User: The target is the tRNA threonylcarbamoyladenosine biosynthesis protein TsaE, from the Parcubacteria group.

Target sequence: MVIDSSGTLDTSRTAHDLAKTIIEKPLKNRAVVVALEGELGAGKTTFVQAFAKTLGVQETLTSPTFVILKHYTLHATRYANLVHIDAYRLKDHIELEKLGIKNLVANPCNIILIEWADRVREILPEDTIYIQMDHIDEKTRKISINQL

Starting nanobody, numbered sequentially along the chain: EVQLVESGGGLVQAGGSLRLFCAASGFTLSRYSVAWLRQAPGKRREWVAYITPWGYPLYADSVRDRFTISRDNAKNTVSLQMNSLKPEDTAIYFCAANMFIVLGPGLREGLFDHWGQGTQVTVSS

The predicted pose of the binder on its target:
């Protein structure tokens, strides 16, 4: 492994570290929900791709904007599925309820990754991991995580 | 009450080593990013080391390969091992913390919410 001599931290490292933390902990009674919020262009796509790669997903994730939800099978962890949701087009949580979000959350073998989660916060479990991604300036960003 | 307290500073000869400690009371450091910053006489405060909640370290160019930041969540502390000290490392060293992770090159003192009082490190010729 080559150590980065620039002295900077990137989005991919942070996503990798969170994903490792999740898969190293014992399973809970329900799914792990990871909710991404924050400014456009703050690195959410990079986060999602690195997070999924750490879980063993081989294909490049693309935001499921029109279909809202995509499933990916996991093989190398105790979790069986990564469920990737893009709430950008949703006005409220009702469409997620119609897609069966309650059943998805009830399954402890699911990791559920939601982009634009501020649109649907009302129906997410209290133990949801919220990740806020924002700019500090043109080259500097911040990631805030409410639960580790 | 929420406090960060630095310790371990002192006088040391060039080439020597010191270990600084930052202890938190009134809150749990495990969710915090923590930095060491220093202020030499007549200079601006500058960051020297930074550690994420997961323990991933970063270093300023001036201290890379000589300083090591680490965290001990069980003791609620962060430490800075400083080896091969030089007179230009003479400064007041501050521990600082925030609840977010800084990405990119703009790590700086204005980003931290909690600060210690500082501990003096003096490196003599």
């Amino acid at each position: 492994m080559v150590i980065d001599s620039s002295g900077t931290l990137d989005t991919s490292r942070t996503a990798h570290d969170l994903a490792k933390t999740i898969i190293e902990k014992p399973l809970k009674n329900r799914a792990v929900v990871v909710a991404l919020e924050g400014e456009l262009g703050a690195g959410k796509t990079t986060f999602v791709q690195a997070f999924a790669k750490t879980l063993g997903v081989q294909e490049t994730l693309t935001s499921p904007t029109f279909v809202i939800l995509k499933h990916y099978t996991l093989h190398a962890t105790r979790y069986a599925n990564l469920v990737h949701i893009d709430a950008y087009r949703l006005k409220d949580h009702i469409e997620l309820e119609k897609l069966g979000i309650k059943n998805l959350v009830a399954n402890p073998c699911n990791i559920i990754l939601i982009e634009w989660a501020d649109r649907v916060r009302e129906i997410l479990p209290e133990d949801t991991i919220y990740i806020q991604m924002d700019h500090i300036d043109e080259k500097t960003r911040k990631i805030s995580i409410n639960q580790l | 009450e929420v406090q960060l307290v630095e310790s371990g500073g002192g006088l040391v000869q060039a080439g020597g080593s010191l270990r600084l400690f930052c202890a938190a009371s009134g809150f749990t450091l495990s969710r915090y990013s923590v930095a060491w910053l220093r202020q030499a006489p007549g200079k601006r405060r500058e960051w020297v080391a930074y550690i994420t909640p997961w323990g991933y370290p970063l270093y300023a160019d001036s201290v890379r390969d000589r300083f090591t930041i680490s965290r001990d969540n069980a003791k609620n502390t962060v430490s800075l091992q400083m080896n091969s000290l030089k007179p230009e490392d003479t400064a007041i060293y501050f521990c600082a913390a925030n609840m977010f992770i800084v990405l990119g090159p703009g790590l700086r003192e204005g980003l931290f919410d909690h600060w210690g009082q500082g501990t003096q490190v003096t490196v003599s010729s």

Reply: All structures and binding outcomes here are computed predictions, not measurements.

User: Does F100R cost any binding?

Reply: Yes, predicted binding drops. In the parent, F100 in CDR3 rests against target K142 and S144. The variant has no reliable pose, but a positive charge beside that lysine may be unfavorable.

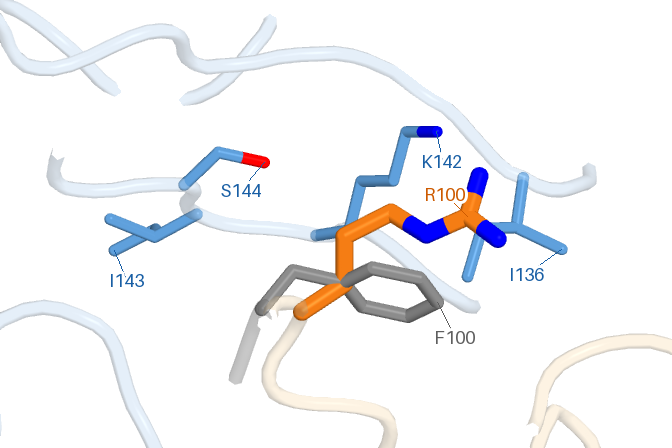
F100R overlaid on the parent's pose near target K142 and S144, with the old side chain gray, the new one orange and target residues blue. In every panel, a dashed line is a polar contact in that particular model; the discussion ignores those that don't recur across predictions.

User: How does I101L+G104R compare with the parent?

Reply: It probably underperforms. In the parent, these CDR3 residues form backbone hydrogen bonds with target I143 and L9, respectively. Replacing a flexible glycine could strain that pairing, though the new contacts are uncertain and neither mutation is isolated.

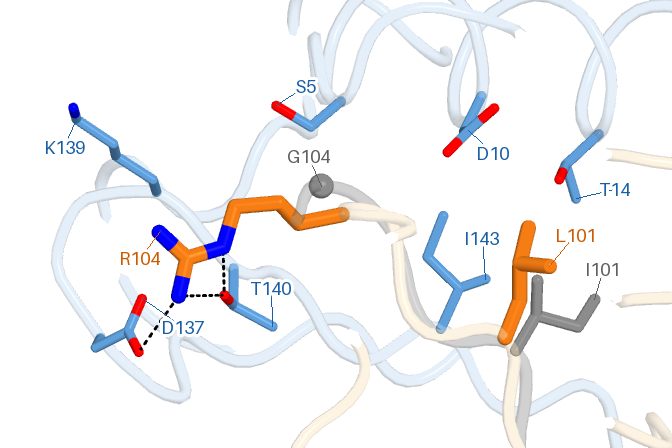
I101L+G104R with target residues including D10, T140 and I143.

User: Does V102A do anything to binding at all?

Reply: Yes, it is predicted to weaken it. V102 in CDR3 only grazes target L9, T140 and R141, and the variant cannot be placed reliably, so contacts explain little. Branched valine may help keep the loop extended.

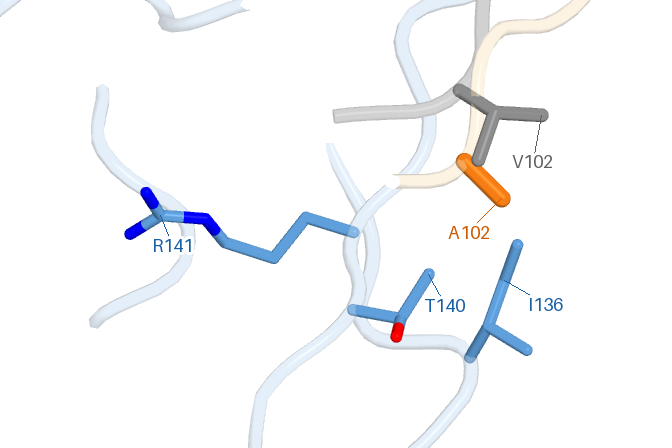
V102A on the parent's pose, near target I136, T140 and R141.

User: Could L111K weaken the interaction?

Reply: Yes, weaker binding is expected. L111 in CDR3 makes a hydrophobic contact with target I136. Where the lysine would sit is unresolved, but its charge probably suits that partner poorly.

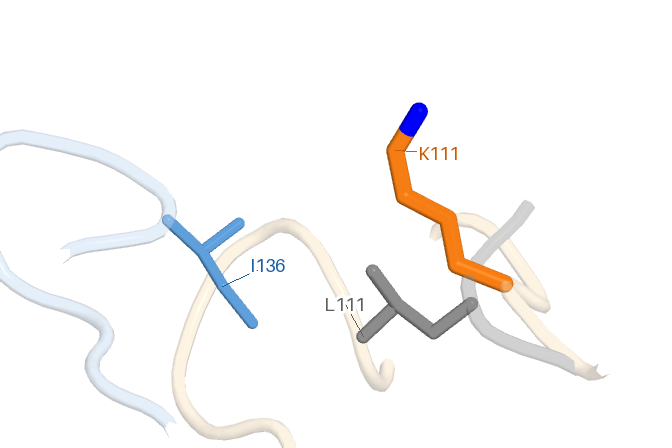
L111K on the parent's pose, beside target I136.

User: Suppose W54R+V102Y is introduced. What happens?

Reply: Modelled binding weakens. W54 in CDR2 lies against target T14, D17, L18, I145 and L148 and hydrogen-bonds to T21. No dependable pose emerges; charge on this largely nonpolar patch, extra bulk at binder position 102, or both could be responsible.

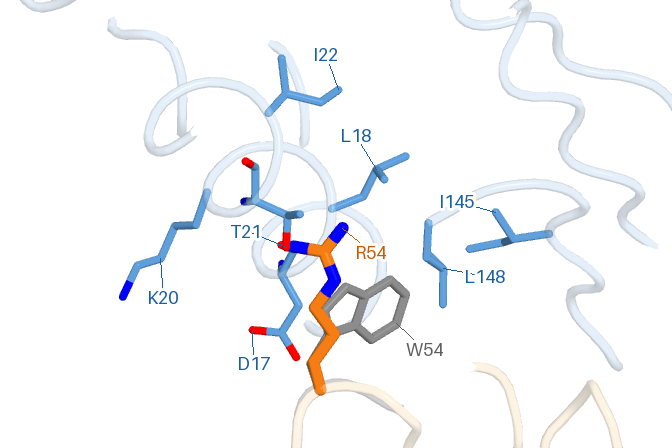
W54R on the parent's pose, among target D17, L18, T21, I145 and L148.

User: How does R31S+W54S+Y59Q compare in affinity?

Reply: It is predicted to fall short of the parent. There, R31 in CDR1 hydrogen-bonds to the backbone of target N146, and Y59 in CDR2 skims target G7. The serines would plausibly sacrifice the arginine's reach and the tryptophan's broad surface, but the geometry is uncertain and the effects are inseparable.

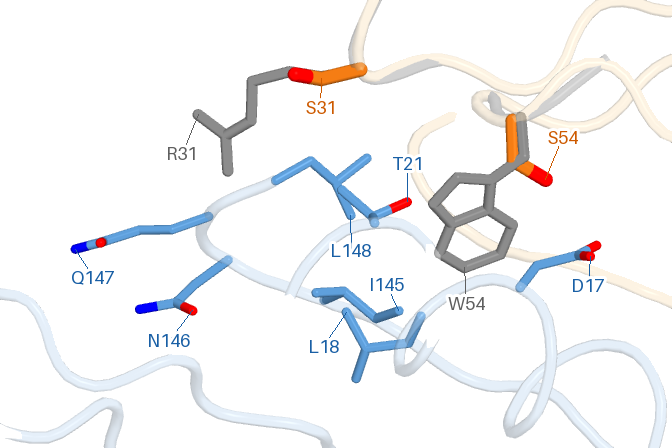
R31S+W54S on the parent's pose, near target L18, T21, I145 and N146.

User: Is there a binding cost to P53L+G104L+G106I?

Reply: Yes, computed binding falls. The parent's P53 in CDR2 meets target L148, while its G104 and G106 backbones hydrogen-bond to target L9 and T140. Bulky replacements for the glycines could distort CDR3, although there is no trustworthy structure to confirm it.

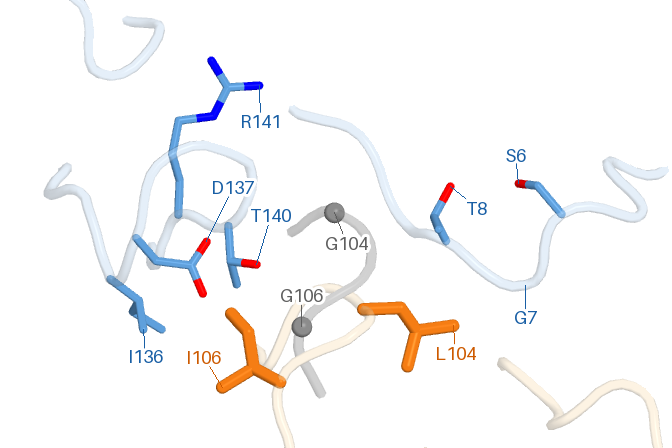
G104L+G106I on the parent's pose, near target T8, D137 and T140.

User: Evaluate F100E+L111K against the parent.

Reply: It is expected to underperform. L111K already hurts alone, so the glutamate's share is unclear. No settled pose shows whether it pairs with target K142, and any such attraction apparently fails to offset losing both hydrophobic side chains.

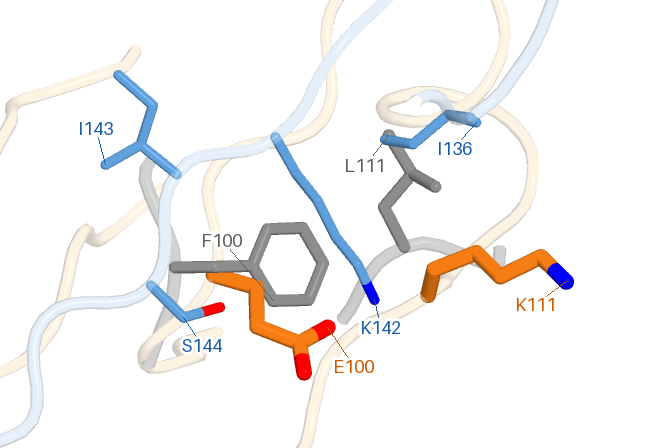
F100E+L111K on the parent's pose, beside target I136, K142 and S144.

User: Does W54F affect binding?

Reply: Yes, it greatly strengthens predicted binding, and this design becomes the parent. F54 keeps the contacts with target D17, L18, I145 and L148, and rests against T21 instead of hydrogen-bonding to it. Contact with target T14 goes, and binder P53 eases away from target L148. The smaller, wholly nonpolar ring probably fits better between the target's helix and strand.

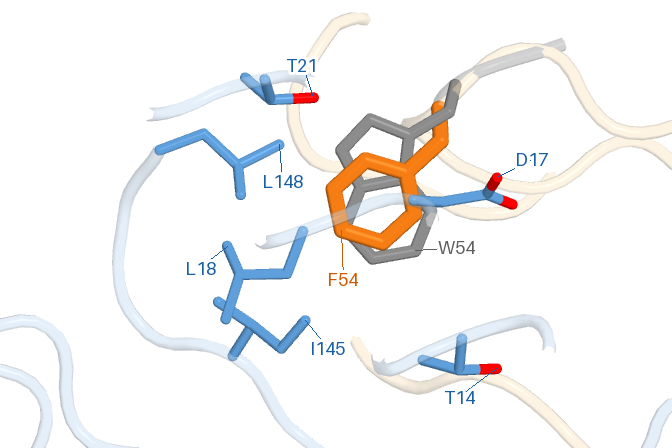
W54F among target T14, D17, L18, T21, I145 and L148.

User: Could P53S+L111V weaken the interaction?

Reply: Yes, a large loss is predicted, with no clear binding pose. Binder P53 only brushes target L148 in the parent, so its value may lie in stiffening CDR2. Valine may also cover target I136 less well than leucine does.

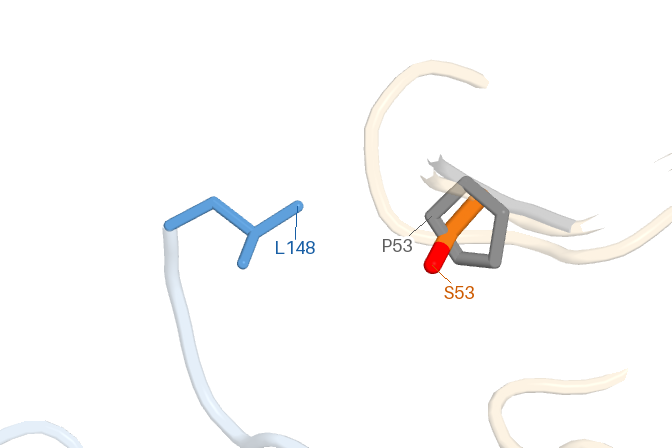
P53S on the parent's pose, beside target L148.

User: What would happen with V102M+G104S+L111V?

Reply: Binding is expected to weaken sharply. Binder M102 and F100 gain contact with target I136, and V111 retains it. However, S104 loses the backbone hydrogen bond to target L9, and binder G106 loses its bond to target T140. Added hydrophobic contact seems unable to make up for those backbone bonds.

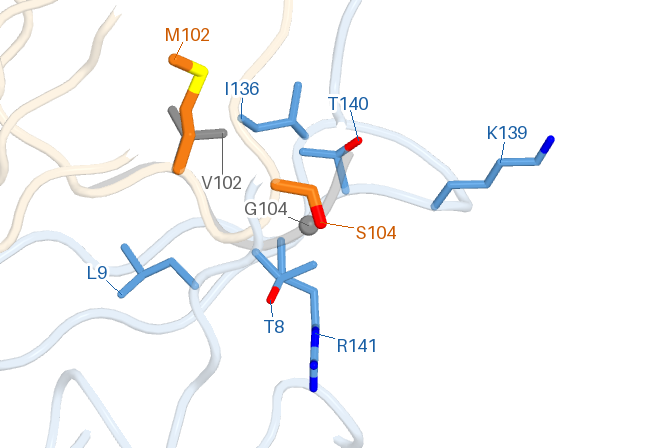
V102M+G104S near target L9, I136 and T140.

User: Where does F54Y stand against the parent in affinity?

Reply: It falls far short in the predictions. The parent's F54 nestles among target D17, L18, T21, I145 and L148, and tyrosine adds only a hydroxyl. The variant's placement is uncertain, but that group may crowd the site or be buried without a partner.

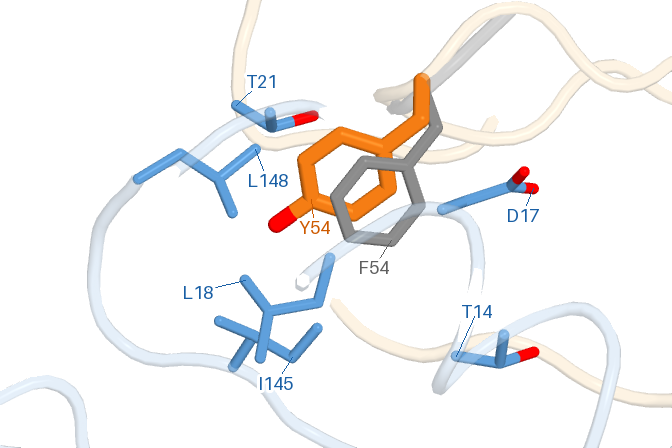
F54Y on the parent's pose, among target L18, T21, I145 and L148.

User: Does P57A+L103S+R108M cost any binding?

Reply: Yes, modelled binding declines. In CDR3, S103 keeps the backbone bond to target R141 and adds hydrogen bonds to L9 and T11, but gives up leucine's packing against target L9, D10, T11, R141 and I143. R108M removes a salt bridge to target D137, and binder G106 loses its bond to target T140. Binder P53 regains target L148, while position 57 in CDR2 makes no lasting contact either way. The losses apparently outweigh the gains.

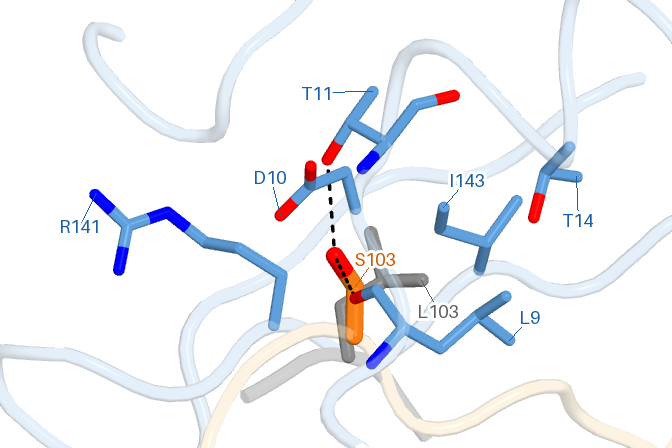
L103S among target L9, D10, T11, R141 and I143.

User: How does Y56V fare against the parent?

Reply: It probably underperforms. Y56 in CDR2 spans target L9 and R13, whereas valine reaches only R13. The ring's length seems useful for covering the leucine.

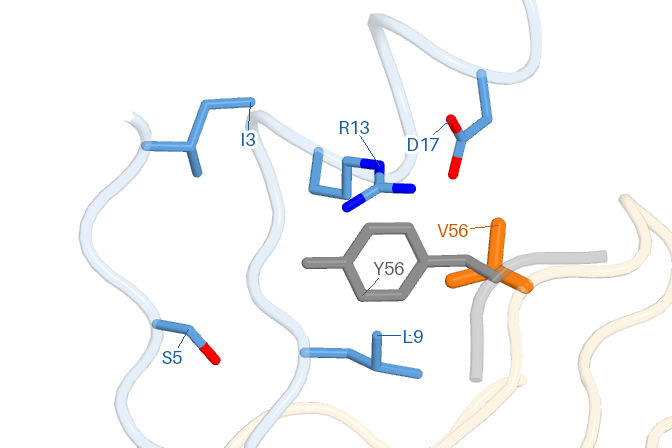
Y56V near target L9 and R13.

User: Does S30R+Y59R+P105Y change binding at all?

Reply: Yes, it strengthens predicted binding, and all three mutations pass into the new parent. In CDR3, P105 leans on target K139; Y105 instead forms a backbone hydrogen bond with it and lies against target T8. Binder R59, like the tyrosine it replaces, hardly meets target G7. In CDR1, S30 has no stable contact, and R30 sits near target K25, a potentially repulsive pairing. No single mutation can be credited.

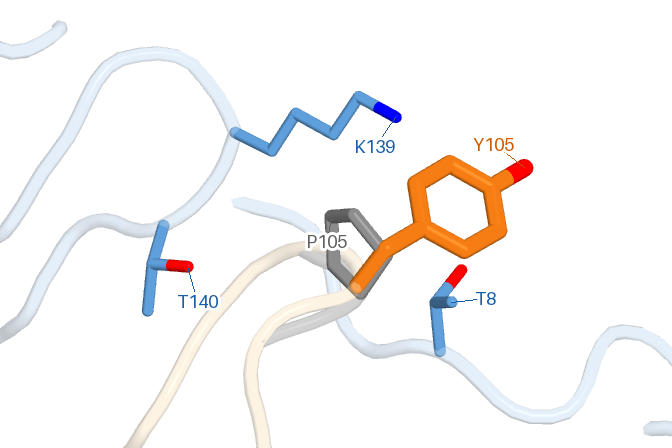
P105Y near target T8, K139 and T140.

User: Could L103T+Y105P weaken the interaction?

Reply: Unlikely; it is predicted to strengthen it, and this design becomes the parent. T103 gives up leucine's packing against target T11 and R141 but gains a hydrogen bond to T11. It keeps contact with target L9, D10 and I143 and the backbone bond to R141. Threonine's methyl may preserve packing that serine cannot. The restored P105 rests on target K139 again, without the tyrosine's contacts, and binder V102 now meets target I136. Either mutation could contribute.

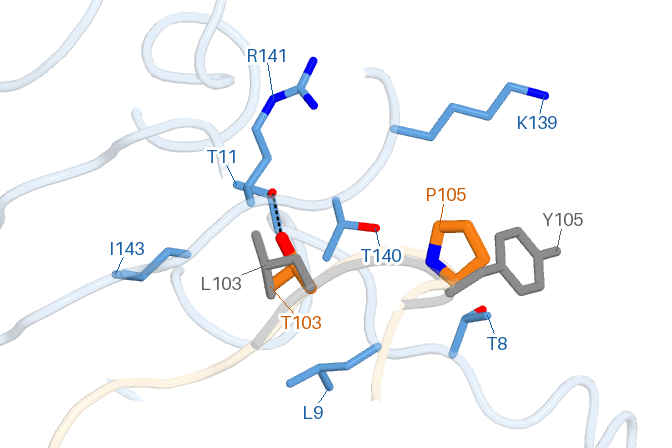
L103T+Y105P near target L9, T11, K139 and I143.

User: Suppose G106A is introduced. What follows?

Reply: Predicted binding weakens greatly, so the parent stays. Alanine presses against target T140, and the glycine's backbone hydrogen bond to that residue disappears. Even a methyl group may be enough to displace this part of CDR3.

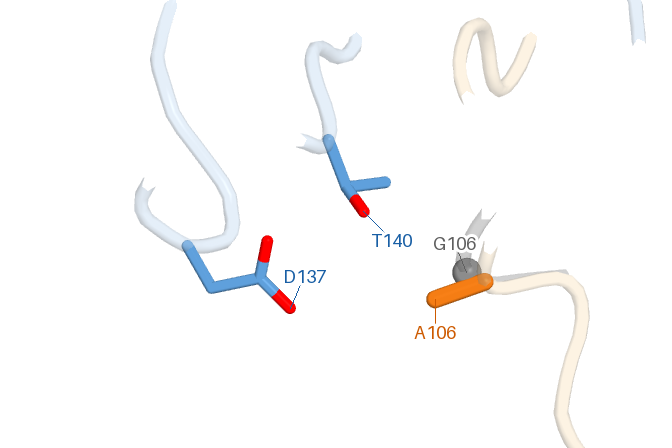
G106A beside target D137 and T140.

User: Which design ranks highest overall?

Reply: The one carrying S30R+W54F+Y59R+L103T. It is predicted to bind far better than the start, with a confidently modelled interface.

Its sequence: EVQLVESGGGLVQAGGSLRLFCAASGFTLRRYSVAWLRQAPGKRREWVAYITPFGYPLRADSVRDRFTISRDNAKNTVSLQMNSLKPEDTAIYFCAANMFIVTGPGLREGLFDHWGQGTQVTVSS

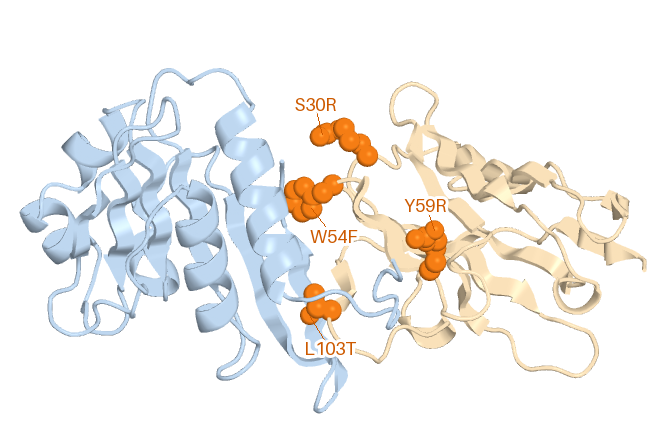
The final complex, with the target pale blue, the binder pale orange and the side chains that differ from the start as orange spheres.

User: What does this target want from a binder?

Reply: In CDR2, the predictions favor phenylalanine at 54 against the patch around target L18, I145 and L148, and tyrosine at 56 across target L9 and R13. Binder L58 and R31 add contacts with target G7 to L9 and N146, respectively.

In CDR3, they favor backbone hydrogen bonds from 101, 103, 104 and 106 to target I143, R141, L9 and T140, with glycine at 104 and 106. Hydrophobic F100, V102 and L111 cover target K142, S144 and I136. The best design also pairs T103 with target T11 and R108 with target D137, though support for both comes only from combined mutations.

The predictions disfavor a hydroxyl on the ring at binder position 54, positive charge at 100 or 111, smaller side chains at 56 or 102, and changes that trade CDR3's backbone hydrogen bonds for extra packing.